# Nanobody design against a viral hydroxyacid dehydrogenase

Target, a viral hydroxyacid dehydrogenase or one domain of it: MQFSVLKAKAVELDEFFLEMYVGGKRQFIQATVTPGKWEPQITDRHRTQLAEALGGKPHLVIYDRTNERIFAVQPRFVNSIQPLNSVF

Starting nanobody, numbered sequentially along the chain: QVQLQESGGGLVQAGGSLRVSCAASGRTIRNFDVAWFRQAPGKEREFLAAMDYEGKTEYGDSVRGRFTISRDYAKNSVDLQLDGLRPEDTAVYYCAATRIDLKLGREEDYDYWGQGTQVTVSS

The predicted pose of the binder on its target:
Amino acid sequence: MQFSVLKAKAVELDEFFLEMYVGGKRQFIQATVTPGKWEPQITDRHRTQLAEALGGKPHLVIYDRTNERIFAVQPRFVNSIQPLNSVF
Amino acid sequence: QVQLQESGGGLVQAGGSLRVSCAASGRTIRNFDVAWFRQAPGKEREFLAAMDYEGKTEYGDSVRGRFTISRDYAKNSVDLQLDGLRPEDTAVYYCAATRIDLKLGREEDYDYWGQGTQVTVSS
């Protein structure tokens, strides 16, 4: 998926399901770009650290609710992004 | 929030062994990357060992083959087995944890820290 498409859709939805393919494994996570007040906050320091680790590759910083972690999603691994009210 | 508390430090003879433990409270460490660092007086903090949330381990060069990191999910703890101890291993040993998906060996990438436990190795 293109970065601009992923980012625009993630901002529009705020909370979503991601279908990803990482290391030959299909993964399906619930995530948000705006953690709730009782969830770990995504800080500017976190964004800088993740961007440095990825060497300037396109990415979206999210809170992964399925794994309870802050994660940088690379668009090339994303198959779909859908609203939480989607039936699967 | 997680709180970390180290224990198991003390005085040991050179060539001896110790096990230091990091008890976590407030929430499970299952989703955390965890690490051990140490700091001797007048020196920079040194990376010793880490385990990511999936169980992959990483060791500092100075301790590879002598120290072993493990988790105990029942106790919600992270342990470091210290074998073949030398006087230069004398330091305060610190436990650290994070939920950010980053590299394991950098101290600035860890959000939560214990207060430390003293390990002293006599000659």
């Amino acid at each position: 998926m293109q970065f601009s498409v992923l980012k625009a859709k993630a901002v529009e939805l705020d909370e979503f399901f991601l279908e990803m393919y990482v290391g030959g494994k299909r993964q399906f996570i619930q995530a948000t770009v705006t953690p709730g007040k009782w969830e770990p906050q995504i800080t500017d320091r976190h964004r800088t650290q993740l961007a440095e680790a990825l060497g300037g590759k396109p990415h979206l910083v999210i809170y992964d609710r399925t794994n309870e972690r802050i994660f940088a999603v690379q668009p090339r691994f994303v198959n779909s992004i859908q609203p939480l009210n989607s039936v699967f | 929030q997680v709180q970390l508390q180290e224990s198991g430090g003390g005085l040991v003879q050179a060539g001896g062994s110790l096990r230091v433990s990091c008890a976590a409270s407030g929430r499970t460490i299952r989703n955390f990357d965890v690490a051990w660092f140490r700091q001797a007086p007048g020196k920079e903090r040194e990376f010793l060992a880490a385990m990511d949330y999936e169980g992959k381990t990483e060791y500092g060069d100075s301790v590879r083959g002598r120290f072993t990191i493990s988790r105990d999910y029942a106790k919600n703890s992270v342990d470091l087995q210290l074998d073949g101890l030398r006087p230069e291993d004398t330091a305060v040993y610190y436990c650290a944890a994070t939920r950010i998906d980053l590299k394991l060996g950098r101290e600035e990438d860890y959000d939560y820290w214990g207060q430390g436990t003293q390990v002293t190795v006599s000659s």

All structures and outcomes here are model predictions, and experiments might show otherwise.

## Step 1: R99Y/L102I

In the binder's CDR3, R99 rests against target P40 and R69 and pairs backbones with I70, while L102 lies on target Q49 and L50. R99Y/L102I is a predicted loss for binding, so the parent sequence, the best design so far, stands. The variant has no reliable placement. The ring or the shifted branch may fit poorly.

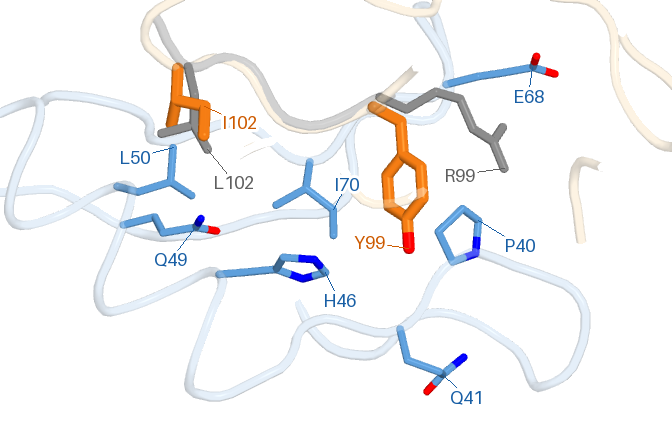
R99Y/L102I near target P40, Q49, L50 and I70, with old side chains gray, new ones orange and target residues blue. In every panel, a dashed line is a polar contact in that particular model; the text goes by what most predictions agree on, which may be fewer bonds.

## Step 2: D33Y/E108N

D33 in CDR1 forms a salt bridge with target R69, and the backbone of E108 in CDR3 hydrogen-bonds to target R45 and Q49. D33Y/E108N makes for a much worse predicted binder and is dropped. No dependable pose emerges. Losing the charge opposite R69 is a plausible cause, though neither edit is isolated.

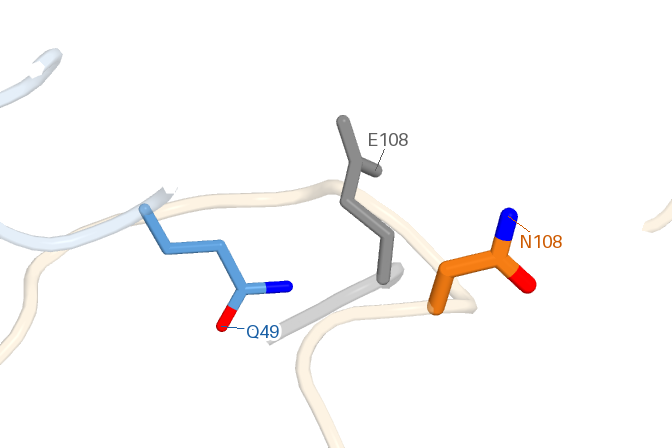
E108N beside target Q49.

## Step 3: R99Q

Binder R99, which lies against target P40 and R69, now changes alone. R99Q leaves the predicted interaction about as it was, and the parent sequence stays. Glutamine keeps the P40 contact and the I70 backbone pairing, trading R69 for a hydrogen bond to the target's E68 backbone. Binder D111 also gains a hydrogen bond to target H46. The positive charge at 99 seems dispensable.

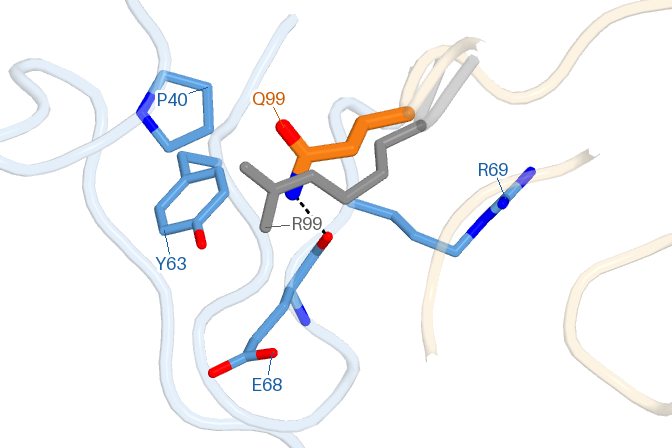
R99Q among target P40, Y63, E68 and R69.

## Step 4: I100F/D101T

In CDR3, I100 nestles among target H46, L50 and I70. Binder D101 salt-bridges target R69, pairs backbones with I70 and touches F71. Owing to I100F/D101T, the modelled complex weakens sharply, and the edits are discarded. Its arrangement is uncertain. Phenylalanine may crowd the hydrophobic patch, and threonine cannot supply the charge.

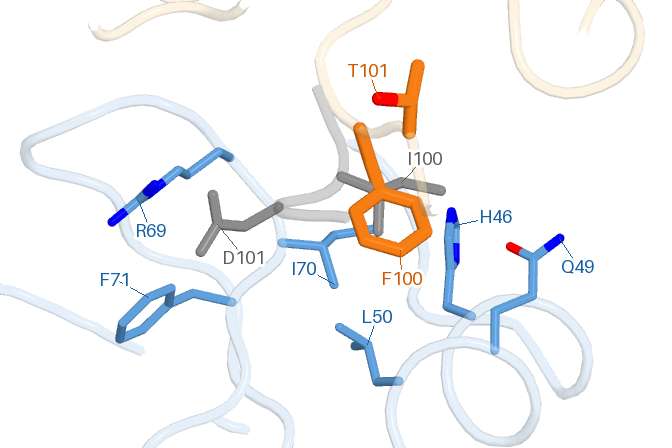
I100F/D101T with target H46, L50, R69, I70 and F71.

## Step 5: Y53E/D111N

Y53 in CDR2 leans on target R69, and D111 in CDR3 salt-bridges target R45. Compared with the parent sequence, Y53E/D111N produces far looser predicted binding and is not kept. No trustworthy pose results. Placing an acid near R69 apparently cannot make up for removing both the ring and the charge facing R45.

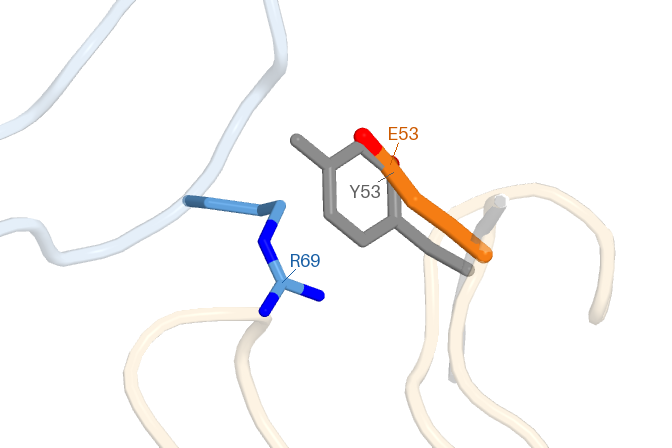
Y53E beside target R69, laid onto the parent's pose.

## Step 6: D33S/Y53H

Both binder residues meet target R69, D33 through charge and Y53 through its ring. D33S/Y53H is a large predicted loss for binding, leaving the parent in place. The binder cannot be positioned with confidence. Serine is uncharged and histidine is smaller and more polar than tyrosine, so R69 probably loses support.

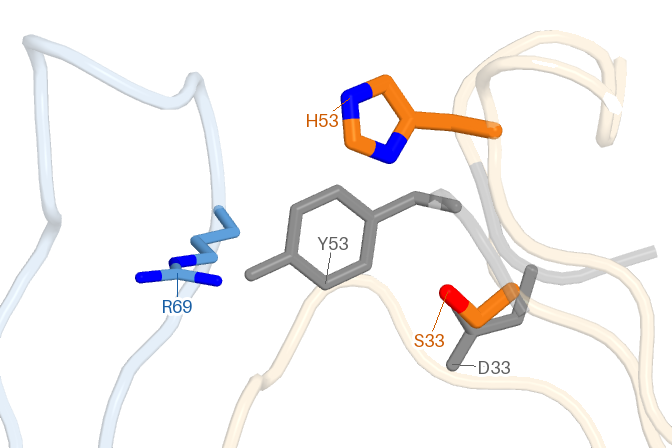
D33S/Y53H around target R69.

## Step 7: N31S/Y53L

N31 in CDR1 hydrogen-bonds to the target's N67 backbone, touches E68 and bonds to R69 through its own backbone. Binder Y53 covers target R69. N31S/Y53L makes for a far worse binder in the prediction and is set aside. The pose is unresolved. Serine may fall short of N67, or leucine may lack the flat face that suits an arginine.

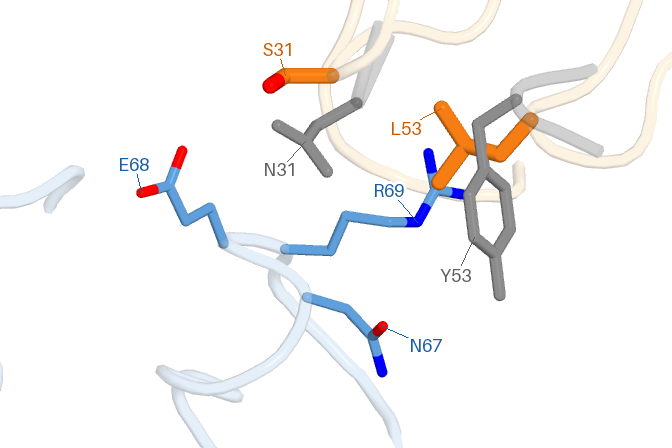
N31S/Y53L near target N67, E68 and R69, laid onto the parent's pose.

## Step 8: I100V/R106Y

Binder I100 contacts target H46, L50 and I70, while R106 in CDR3 salt-bridges E52 on the target's helix. The thing to know about I100V/R106Y is that it greatly weakens the predicted interaction, so the parent remains. No convincing pose appears. Valine trims a hydrophobic contact and tyrosine removes a charge, and this pair alone cannot say which matters.

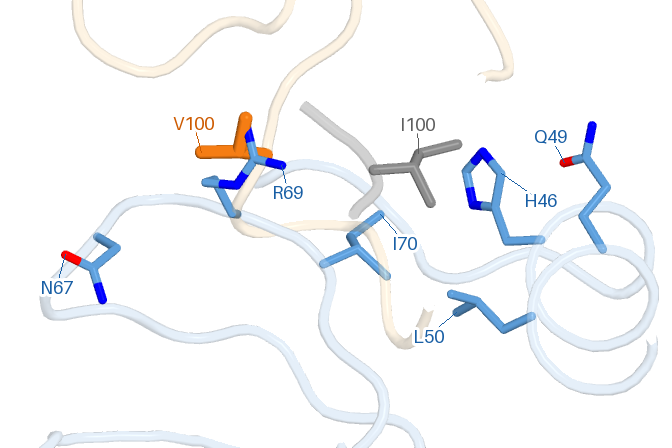
I100V near target H46, L50 and I70, laid onto the parent's pose.

## Step 9: I100V

The edit at binder I100, facing target H46, L50 and I70, now comes alone. Owing to I100V, the modelled complex strengthens, and this becomes the parent sequence. Valine touches the same residues, so the contacts do not explain the gain, though a smaller side chain may sit more easily. The comparison also traces the loss in step 8 to R106Y.

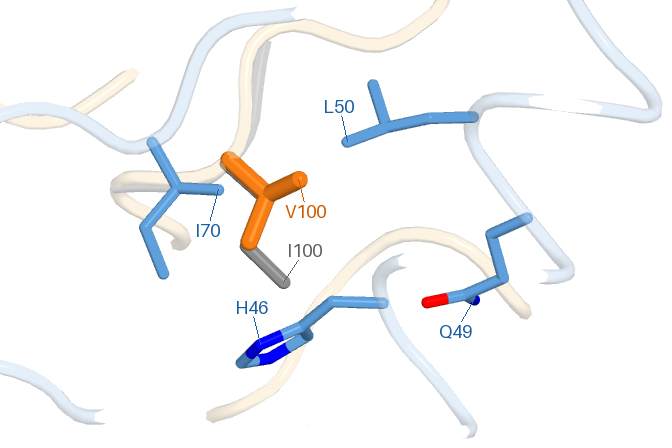
I100V among target H46, Q49, L50 and I70.

## Step 10: R99Q/E108R

Binder R99 began against target P40, R69 and I70, and E108 with backbone bonds to target R45 and Q49. Compared with the parent, R99Q/E108R produces tighter predicted binding, and both edits carry forward. Q99 hydrogen-bonds to the target's E68 and I70 backbone. R108 keeps the Q49 bond and adds a salt bridge to target E52. That charge reversal is the likelier contributor, since R99Q was neutral earlier, but E108R is not tested alone.

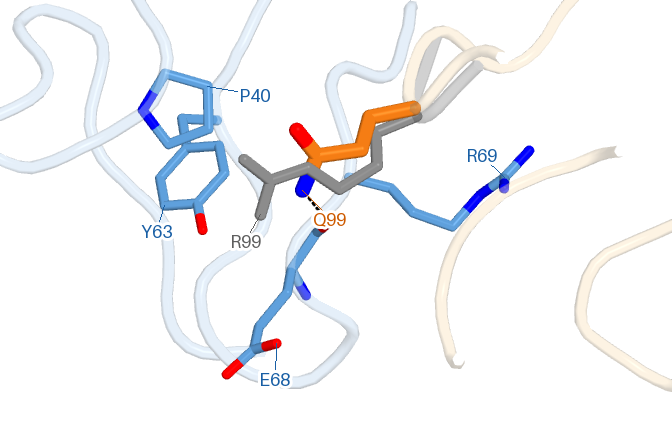
R99Q with target P40, Y63, E68 and R69.

## Step 11: F32W/K103W

F32 in CDR1 only grazes target R69, and K103 in CDR3 has no lasting target contact. F32W/K103W is a large loss for predicted binding and is dropped. There is no reliable pose, and the old contacts offer little explanation. Either tryptophan could distort its loop or collide with the target.

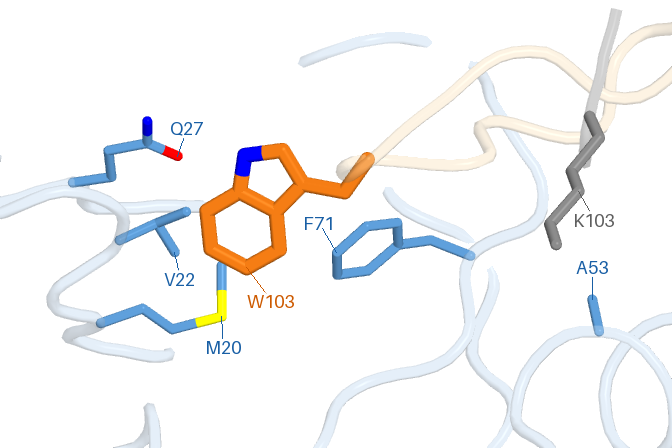
K103W near target M20, V22, A53 and F71, laid onto the parent's pose.

## Step 12: D101E/K103P

Binder D101 engages target R69, I70 and F71, whereas K103 has no regular partner. Against the target, D101E/K103P makes for a better predicted binder and becomes the parent sequence. E101 preserves the salt bridge, backbone pairing and F71 contact, and P103 now rests on target A53. Proline may stiffen the loop and glutamate may reach R69 more comfortably, but their effects are not separated.

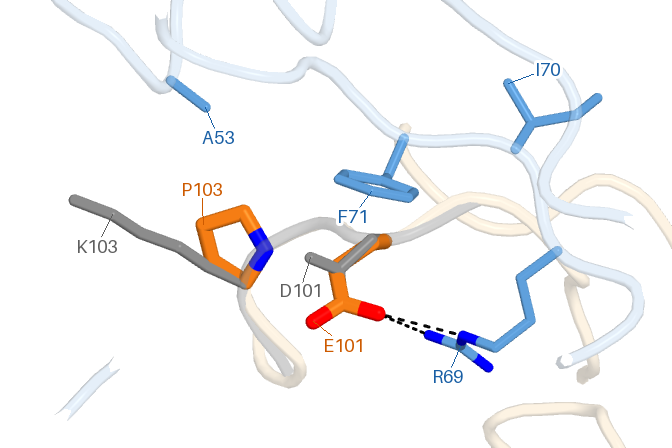
D101E/K103P with target A53, R69, I70 and F71.

## Step 13: D109T/D111T

In CDR3, D109 hydrogen-bonds to target Q49, while D111 salt-bridges target R45 and hydrogen-bonds to H46. D109T/D111T weakens the predicted interaction, so the aspartates stay. T109 only brushes Q49, T111 loses steady contact, and binder R106 loses its bridge to target E52. The acids probably help hold this whole stretch against the helix.

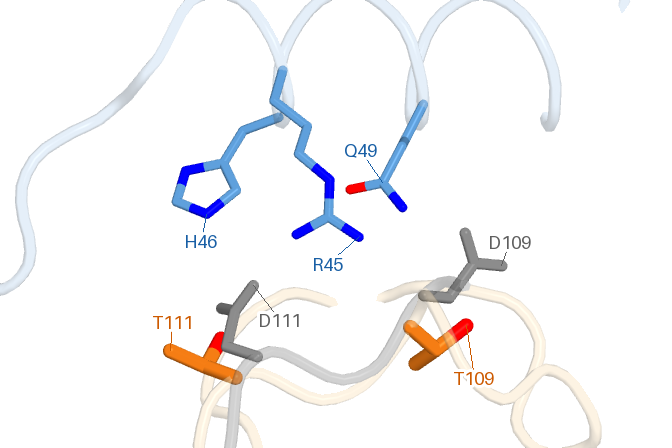
D109T/D111T opposite target R45, H46 and Q49.

## Step 14: Y53F/Q99R

Binder Y53 now lies on target N67 and R69, and Q99 touches target P40 and bonds to the E68 and I70 backbone. With Y53F/Q99R, the modelled complex holds about as before, and the parent is retained. F53 keeps the tyrosine's contacts, while R99 gives up only the E68 bond. Unless the edits offset each other, the ring at 53 matters more than its hydroxyl.

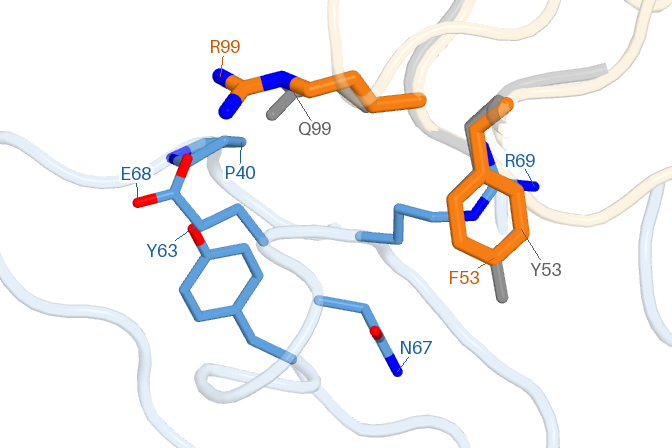
Y53F/Q99R near target P40, N67, E68 and R69.

## Step 15: L102D/P103D

Binder L102 sits on target Q49 and L50, and P103 on target A53. Compared with the parent, L102D/P103D produces much looser predicted binding and is discarded. No pose is well supported. Charged groups shed water at a cost, which this largely nonpolar surface probably cannot repay.

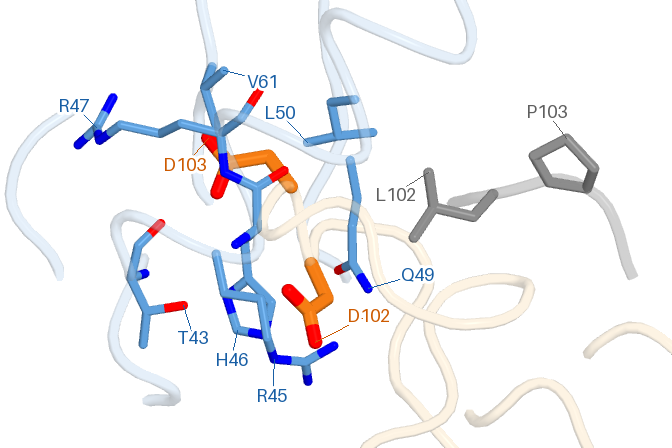
L102D/P103D near target H46, Q49 and L50, laid onto the parent's pose.

## Step 16: T98H

T98 in CDR3 makes only glancing contact with target R69. T98H is a predicted loss for binding and is not adopted. Histidine touches R69 just as lightly, and binder V100 even gains a backbone hydrogen bond to that arginine. The contacts do not explain the result, though the larger residue may strain the base of the loop.

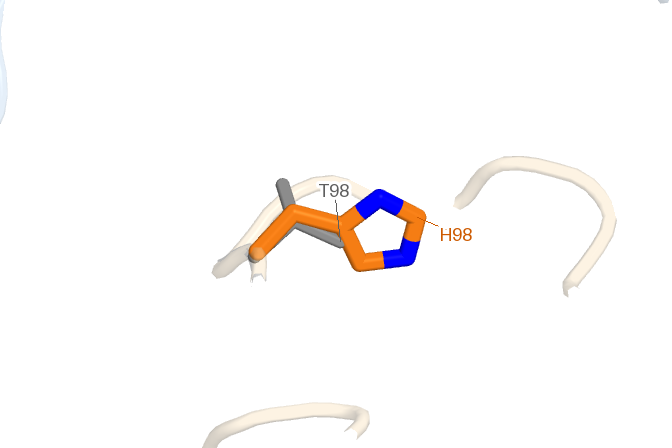
T98H, with no target residue close enough to be drawn.

## Step 17: R27K/D33E

In CDR1, R27 skims target P40 and D33 salt-bridges target R69. R27K/D33E makes for a much worse predicted binder, so the parent stands. K27 grazes target W38 and P40, while E33 has no stable contact. Binder N31 loses its backbone bond to R69, although Y53 gains a hydrogen bond there and D111 settles against target H46. The longer acid probably misplaces its charge, but D33E is not isolated.

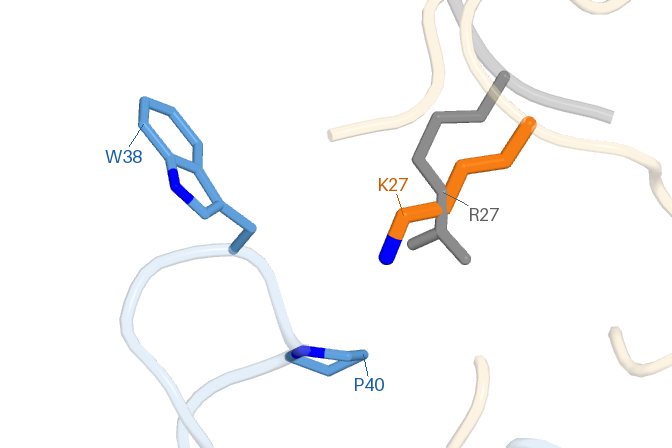
R27K beside target W38 and P40.

## The best design

The best design comes from step 12 and carries R99Q/I100V/D101E/K103P/E108R. It is predicted to bind far better than the start, with moderate confidence in the interface.

Its sequence: QVQLQESGGGLVQAGGSLRVSCAASGRTIRNFDVAWFRQAPGKEREFLAAMDYEGKTEYGDSVRGRFTISRDYAKNSVDLQLDGLRPEDTAVYYCAATQVELPLGRERDYDYWGQGTQVTVSS

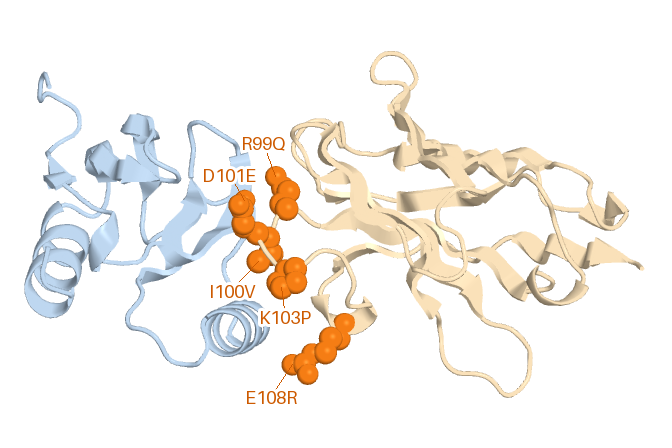
The whole final complex, with the target pale blue, the binder pale orange and side chains that differ from the start as orange spheres.

## What this target wants

The predictions favor surrounding target R69 with aspartate at binder 33, an acid at 101 and tyrosine or phenylalanine at 53, with N31 holding the adjacent loop. Binder 99 and 101 pair backbones with target I70, and 99 accepts glutamine or arginine.

Along the target's helix, they favor compact nonpolar side chains: V100 against H46 and L50, L102 against Q49 and L50, and P103 against A53. Polar partners complete the interface, with binder R106 and R108 facing target E52, D109 facing Q49, and D111 facing R45 and H46.

They disfavor histidine at binder 98 and tyrosine at 106. On the weaker evidence of paired edits, they also disfavor replacing D33 or D111, putting acids at 102 and 103, and adding larger rings at 32, 100 or 103.